Changing side chains on a nanobody against a RelE/StbE family toxin

The target is an addiction module toxin of the RelE/StbE family from Lactobacillales.

Target sequence: MKIEATTKFLKAAKKLKKKHYNIGKLSDAIQAIVDDDHGKLQGMKHHKLKGIWSGFDEIHIESNWLLIYYIEGDRLKLVLTDTGSHDNLFG

Starting nanobody binder, numbered sequentially along the chain: QVQLVESGGGLVQAGGSLRLSCAASGSIDNYLYVGWYRQAPGKQRELVAAIDTDDDTNYADSVKGRFTLSRDNAKNTVYLQMNSLKPEDTAVYYCNVLPNPIYWGQGTQVTVSS

Predicted starting complex, target first:
């Protein structure tokens, strides 16, 4: 599986790294997606998004830390990561 | 796609030093960091040190003050200088980039004897 990331994802992840969030957890979450590890993904509250975000997936790296992605064929697209409420992320 | 090759592991007595190298065999674009990870037998792989595109470094608490990352852009290589080694540092050490964790190399074995 080939992994790609948006500029928005990379900028957000860099900010979290500079704030001393545990970026090892981000790496673990991405690995779980790549491995299609249903147990780990369920533990991270995996669900498919609806509405204008239809086609995207969401997991929680921590209770307040989201990862938004989608899979297209053999490609994993990392779209967004951030901390905060769903209202701030989805408007 | 980049290939990363780890080297520099070995057997060393406690208190000793080793320098690990992570050489990239291609262009590394659009990444967050190059990280060193380690995995001891029966344990999960853990991130011990990371250096991002701004040369900002992060270290696990267990290695802080003893391990130092550096980069040589001319050689496309990241180094992990490991000082004051302890038996609990014994592990296979891997380097990888985020967001590309799927391509783990063979790693390099570090063994620290008491």

All structures and effects on binding described here are computed predictions, not measurements.

The first trial makes the change Y33F in the binder's CDR1, and the variant is predicted to outperform the starting sequence. Tyr33 rests against the target's Ile23. Phe33 keeps that contact and adds the target's Lys17, whose long carbon chain may suit a ring without a hydroxyl. This variant becomes the parent sequence, the best design so far and the basis for further changes.

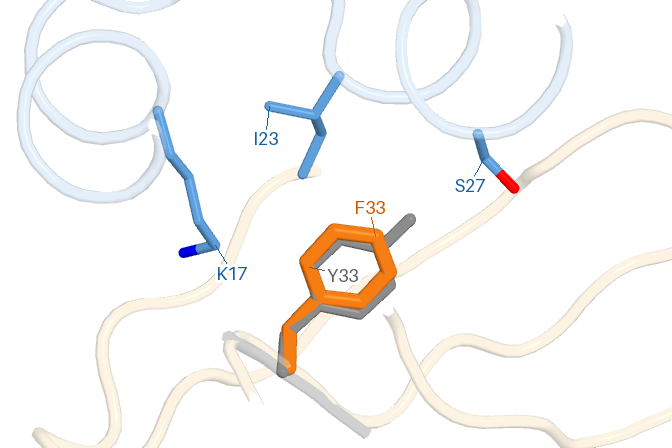
Y33F is shown with the target's Lys17, Ile23 and Ser27, with the old side chain gray, the new one orange and target residues blue. Dashes in these pictures mark polar contacts in a single prediction; the discussion ignores those that don't recur across predictions.

For L32E, also in CDR1, the predicted outcome is a loss of affinity. Leu32 lies against the target's Ala13 and Lys14, whereas Glu32 touches its Leu10 and forms a salt bridge with Lys14. The binder's Phe33 gains contacts, but its Leu98 loses the target's Leu26 and Ile30. The charge pair apparently does not repay the disturbed nonpolar packing, and Leu32 stays.

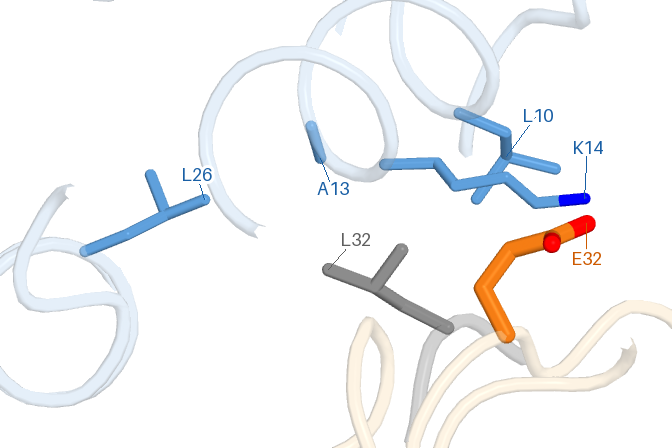
L32E is shown with the target's Leu10, Ala13, Lys14 and Leu26.

The next trial concerns P101L in CDR3, and predicted binding improves greatly. In the parent sequence, Pro101 has no consistent contact with the target. Leu101 settles against the target's Ser27, Ile30 and Gln31 and makes a backbone hydrogen bond to Gln31. Leucine offers more nonpolar reach and a freer backbone than proline, and both may help it fit this helix. The change is carried forward.

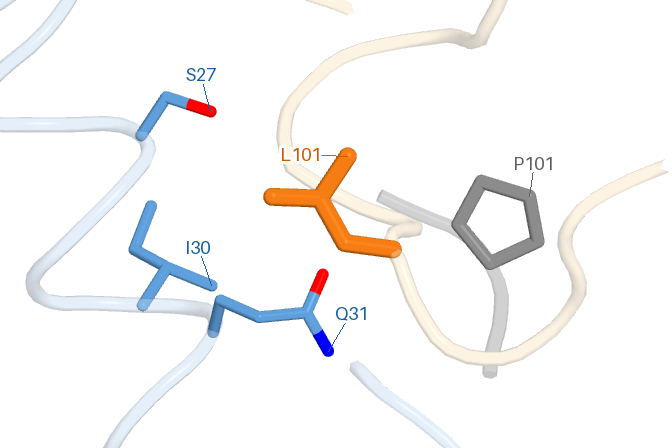
P101L is shown with the target's Ser27, Ile30 and Gln31.

With F33W, modelled binding comes out far weaker than for the parent sequence. Trp33 keeps phenylalanine's contacts with the target's Lys17 and Ile23 and extends to Ala13 and Leu26. However, the binder's Leu32 shifts from the target's Lys14 to Leu10, and its Leu101 loses packing against Gln31. The larger ring seems to gain contacts at the expense of other binder residues, so Phe33 remains.

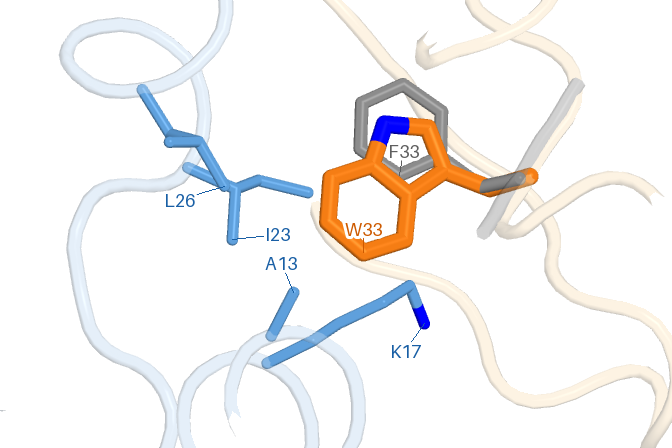
F33W is shown with the target's Ala13, Lys17, Ile23 and Leu26.

L32V+D52Y, spanning CDR1 and CDR2, is predicted to be favorable. Val32 covers the target's Ala13 and Lys14 as leucine does. Tyr52 gives up aspartate's salt bridges to the target's Lys17 and Lys18 and lies along Lys14 and Lys17. Nearby, the binder's Thr53 meets Lys14, and its Asp54 switches from Lys14 and Lys18 to Lys17. This trial cannot assign the gain to either change, and both enter the parent sequence.

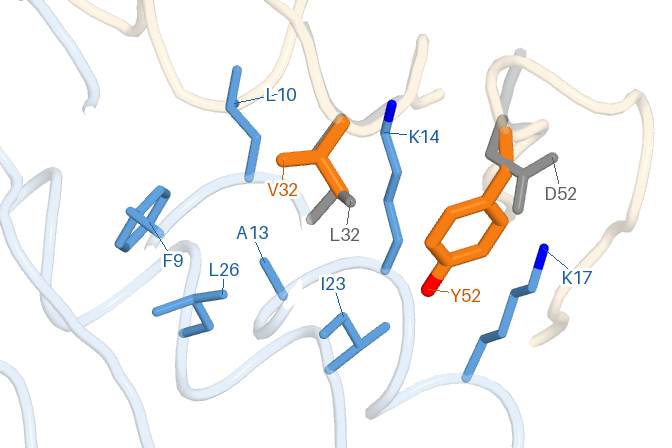
L32V+D52Y is shown with the target's Phe9, Leu10, Ala13, Lys14, Lys17, Ile23 and Leu26.

With P99R applied in CDR3, binding is expected to be greatly reduced. Pro99 sits against the target's Phe9 and Leu78, while the arginine variant cannot be placed reliably on the target. A long, charged side chain is plausibly a poor substitute for a compact ring on this nonpolar patch. Pro99 is kept.

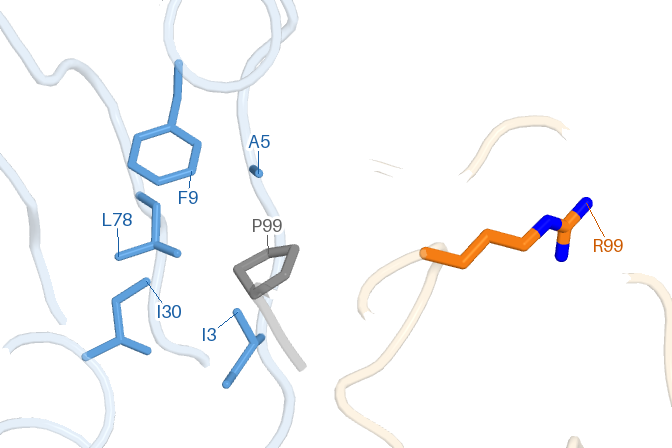
P99R, laid onto the parent sequence's pose, is shown with the target's Ile3, Ala5, Phe9, Ile30 and Leu78.

If L101Q+I102W is made in CDR3, the parent sequence is predicted to remain much the better binder. Leu101 lies on the target's Ser27 and Ile30, and Ile102 covers its Met1, Lys2, Ile3 and Val34. The variant's position is too uncertain to describe new contacts. Added polarity at 101, added bulk at 102 or both could be responsible, and neither change is kept.

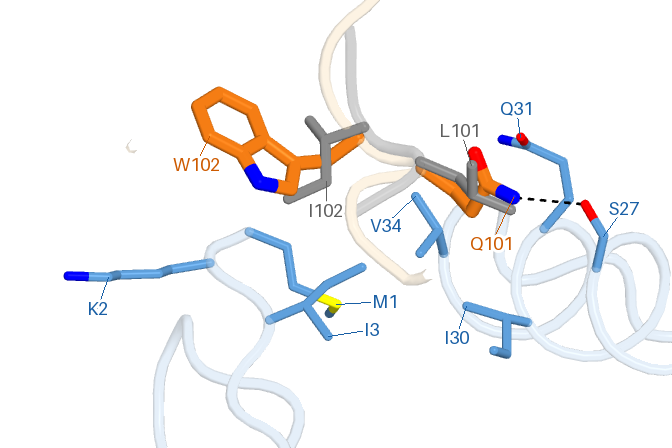
L101Q+I102W is shown with the target's Met1, Lys2, Ile3, Ser27, Ile30, Gln31 and Val34.

For V32W, the prediction is a large loss of affinity. Val32 fits against the target's Ala13 and Lys14, but with tryptophan no dependable binding arrangement emerges. The double ring may simply need more room than this helix leaves. The parent sequence keeps valine.

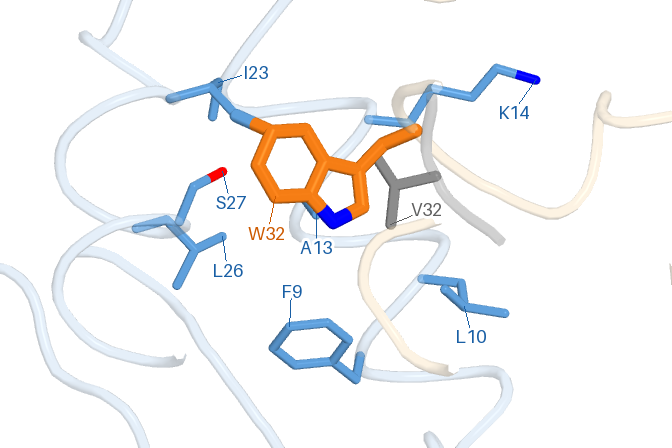
V32W is shown with the target's Phe9, Leu10, Ala13, Lys14, Ile23, Leu26 and Ser27.

The change examined next is L101N, and computed binding worsens sharply. Leu101 contacts the target's Ser27, Ile30 and Gln31, whereas the asparagine variant has no trustworthy placement. Asparagine is close to leucine in size but polar, which suggests that nonpolar character matters beside Ile30. Leu101 stays.

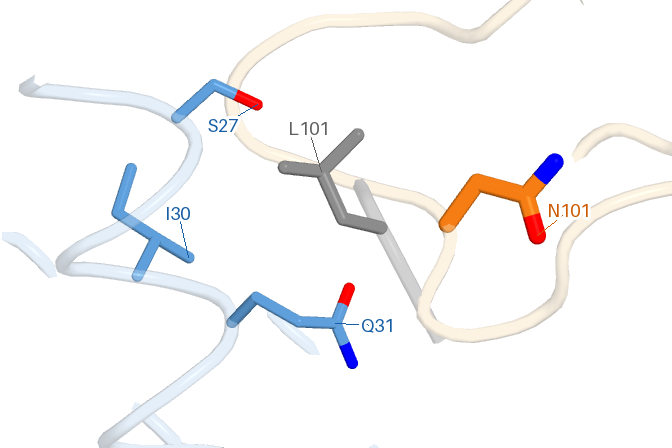
L101N is shown with the target's Ser27, Ile30 and Gln31.

With N100W in CDR3, predicted binding is far weaker than for the parent sequence. Asn100 only grazes the target's Ile3. Trp100 spreads along the strand formed by the target's Ile3, Glu4 and Ala5, and the binder's Pro99 gains the target's Leu10. These added contacts do not explain the decline, but they show that touching more of the target is no guarantee of improvement. Asn100 is retained.

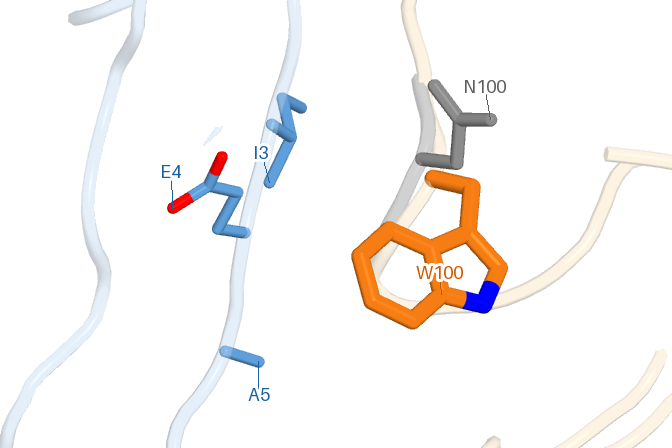
N100W is shown with the target's Ile3, Glu4 and Ala5.

F33G is computed to be unfavorable. Phe33 leans on the target's Ile23, while glycine makes no lasting contact and the binder shifts. New contacts appear, including a backbone hydrogen bond between the binder's Asp29 and the target's Lys14. Meanwhile, framework Tyr37 loses packing against the target's Ser27, and framework Leu47 leaves its Ile23 and Gly24. The ring probably helps seat the whole binder, and it is kept.

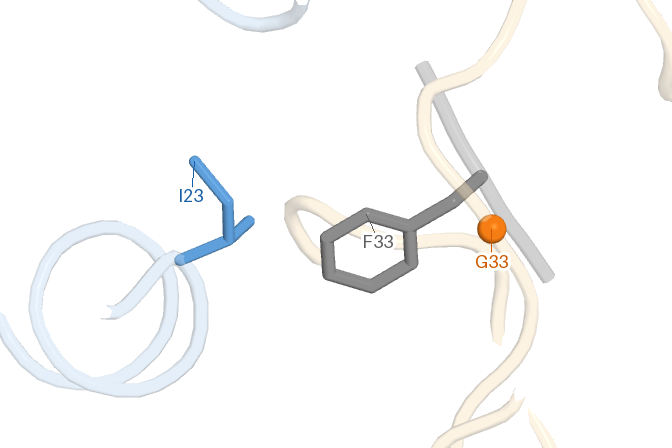
F33G is shown with the target's Ile23.

With V32D+I102M applied, modelled binding is greatly reduced. Val32 contacts the target's Ala13 and Lys14, and Ile102 its Met1, Lys2, Ile3 and Val34, but the variant's placement is unreliable. A charge at 32 may be costly, as L32E suggests, and flexible methionine may fit less snugly than isoleucine. The two effects cannot be separated, and the parent sequence stands.

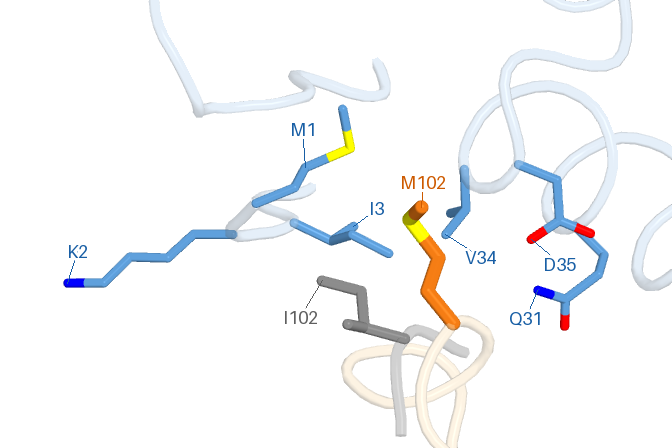
I102M, laid onto the parent sequence's pose, is shown with the target's Met1, Lys2, Ile3, Gln31, Val34 and Asp35.

If Y52D+T53S is made in CDR2, the parent sequence is predicted to be outperformed. Tyr52 lies along the target's Lys14 and Lys17, while the restored Asp52 forms salt bridges with Lys17 and Lys18. Ser53 keeps threonine's hydrogen bond to Lys14, though not its packing. The binder's Asp54 moves from Lys17 to Lys18, and its Asp56 gains a backbone hydrogen bond to Lys17. Acidic groups plausibly suit these clustered lysines, but neither change is tested alone. Both are carried forward.

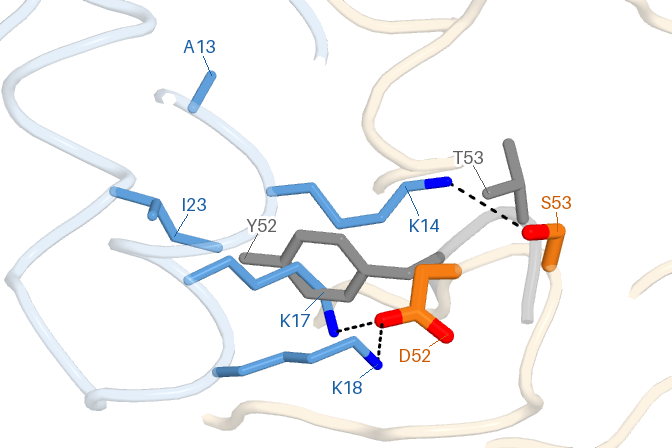
Y52D+T53S is shown with the target's Ala13, Lys14, Lys17, Lys18 and Ile23.

For L101Y, the expected outcome is a large loss of affinity. Leucine's contacts with the target's Ser27, Ile30 and Gln31 disappear, and Tyr101 merely brushes the target's Ile3. The binder's Asn58 also loses the target's Ile23. A long, rigid aromatic side chain seems unable to use the space that leucine occupies, so Leu101 remains.

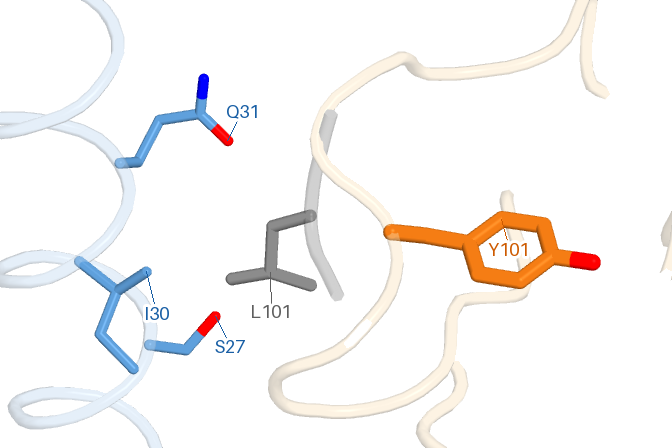
L101Y is shown with the target's Ser27, Ile30 and Gln31.

The next trial concerns V32L, a return to the starting residue, and predicted binding worsens greatly. Val32 now touches the target's Leu10, Ala13 and Lys14, whereas leucine misses Lys14. In CDR2, Asp52 loses its salt bridge to the target's Lys18, and Ser53 and Asn58 lose their hydrogen bonds to the target's Lys14 and His20, respectively. This isolates valine's advantage in the current sequence, where its smaller size may let CDR2 sit closer. Val32 is kept.

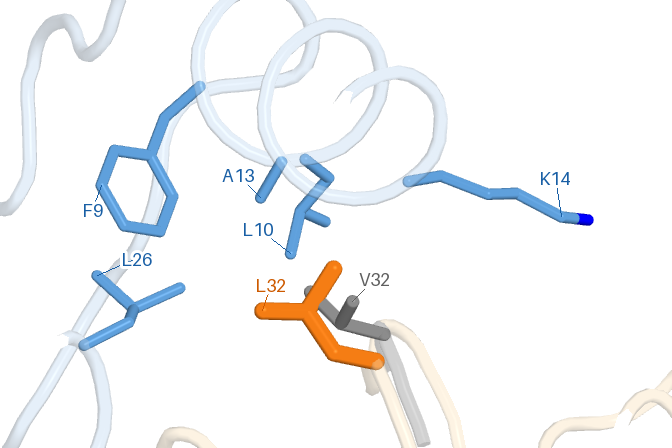
V32L is shown with the target's Phe9, Leu10, Ala13, Lys14 and Leu26.

With V32G, computed binding comes out far weaker than for the parent sequence. Of valine's contacts with the target's Leu10, Ala13 and Lys14, glycine keeps only a faint touch on Leu10. The binder's Asn58 loses the target's His20 and Ile23, and its Leu98 loses Ser27. Some nonpolar volume appears necessary here, so valine stays.

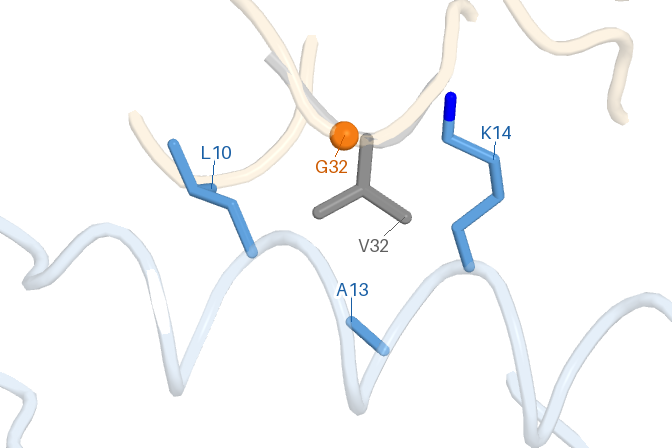
V32G is shown with the target's Leu10, Ala13 and Lys14.

A50Y in CDR2 is predicted to be strongly unfavorable. Ala50 scarcely reaches the target's Lys17 and Ile23, and Tyr50 presses against both. However, the binder's Asn58 loses the target's His20 and Ile23, and its Tyr37 loses packing against Ser27. The ring may crowd out useful contacts, and Ala50 is retained.

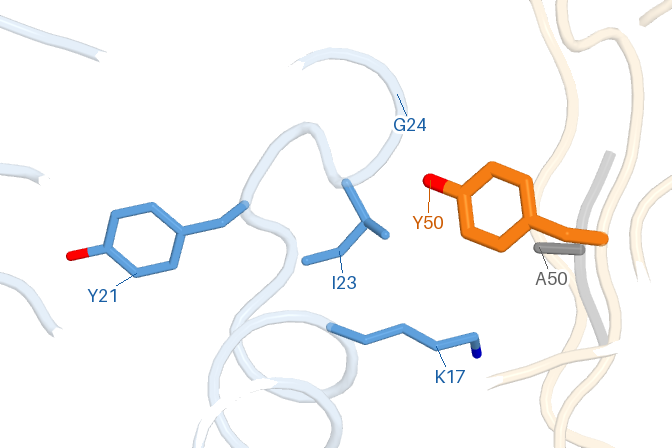
A50Y is shown with the target's Lys17, Tyr21, Ile23 and Gly24.

With N30L applied in CDR1, binding is expected to be reduced. Asparagine and leucine both make only marginal contact with the target's Leu10, so the contacts offer no explanation. Asn30 stays.

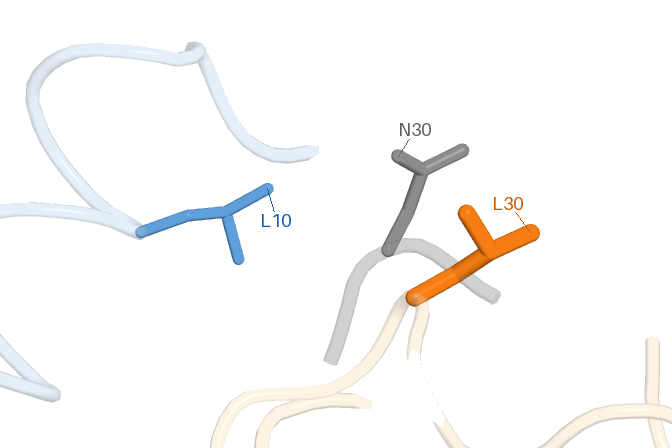
N30L is shown with the target's Leu10.

The best design overall carries L32V+Y33F+T53S+P101L. It has a confidently modelled interface and is predicted to bind far better than the starting nanobody.

Final sequence: QVQLVESGGGLVQAGGSLRLSCAASGSIDNYVFVGWYRQAPGKQRELVAAIDSDDDTNYADSVKGRFTLSRDNAKNTVYLQMNSLKPEDTAVYYCNVLPNLIYWGQGTQVTVSS

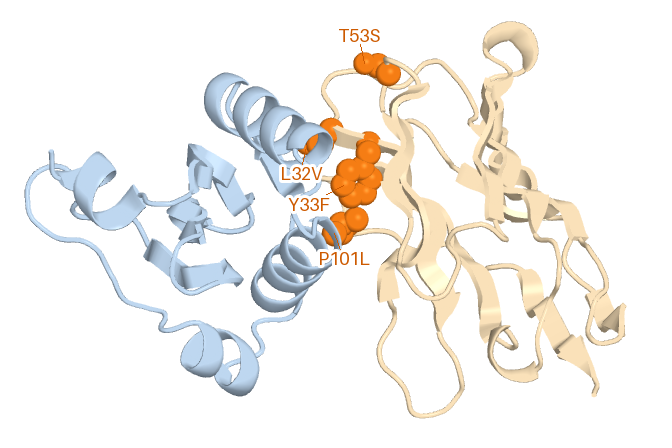
The final complex is shown with the target pale blue, the binder pale orange and the side chains that differ from the start as orange spheres.

Against this target, the predictions favor closely fitting nonpolar side chains at key positions in CDR1 and CDR3. The binder's position 32 does best with compact valine against the target's Leu10, Ala13 and Lys14, and position 33 with phenylalanine against its Lys17 and Ile23. Position 101 favors leucine on the target's Ser27 and Ile30, with a backbone hydrogen bond to Gln31. Around it, the binder's Leu98, Pro99 and Ile102 cover a largely nonpolar surface that includes the target's Ile3, Leu26, Val34 and Leu78.

In CDR2, the favored design is acidic and polar. The binder's Asp52, Asp54 and Asp56 pair with the target's Lys17 and Lys18, its Ser53 hydrogen bonds to Lys14, and its Asn58 to Lys17 and His20. Framework Tyr37, Leu47 and Trp104 meet the target's Ser27, Ile23 and Gln31, respectively, though none is varied here.

The predictions argue against charge at binder positions 32 and 99, asparagine or tyrosine at 101, glycine at 32 or 33, leucine at 30, tryptophan at 32, 33 or 100, and tyrosine at 50. Overall, they favor side chains that fill their own space while leaving the binder's other contacts intact.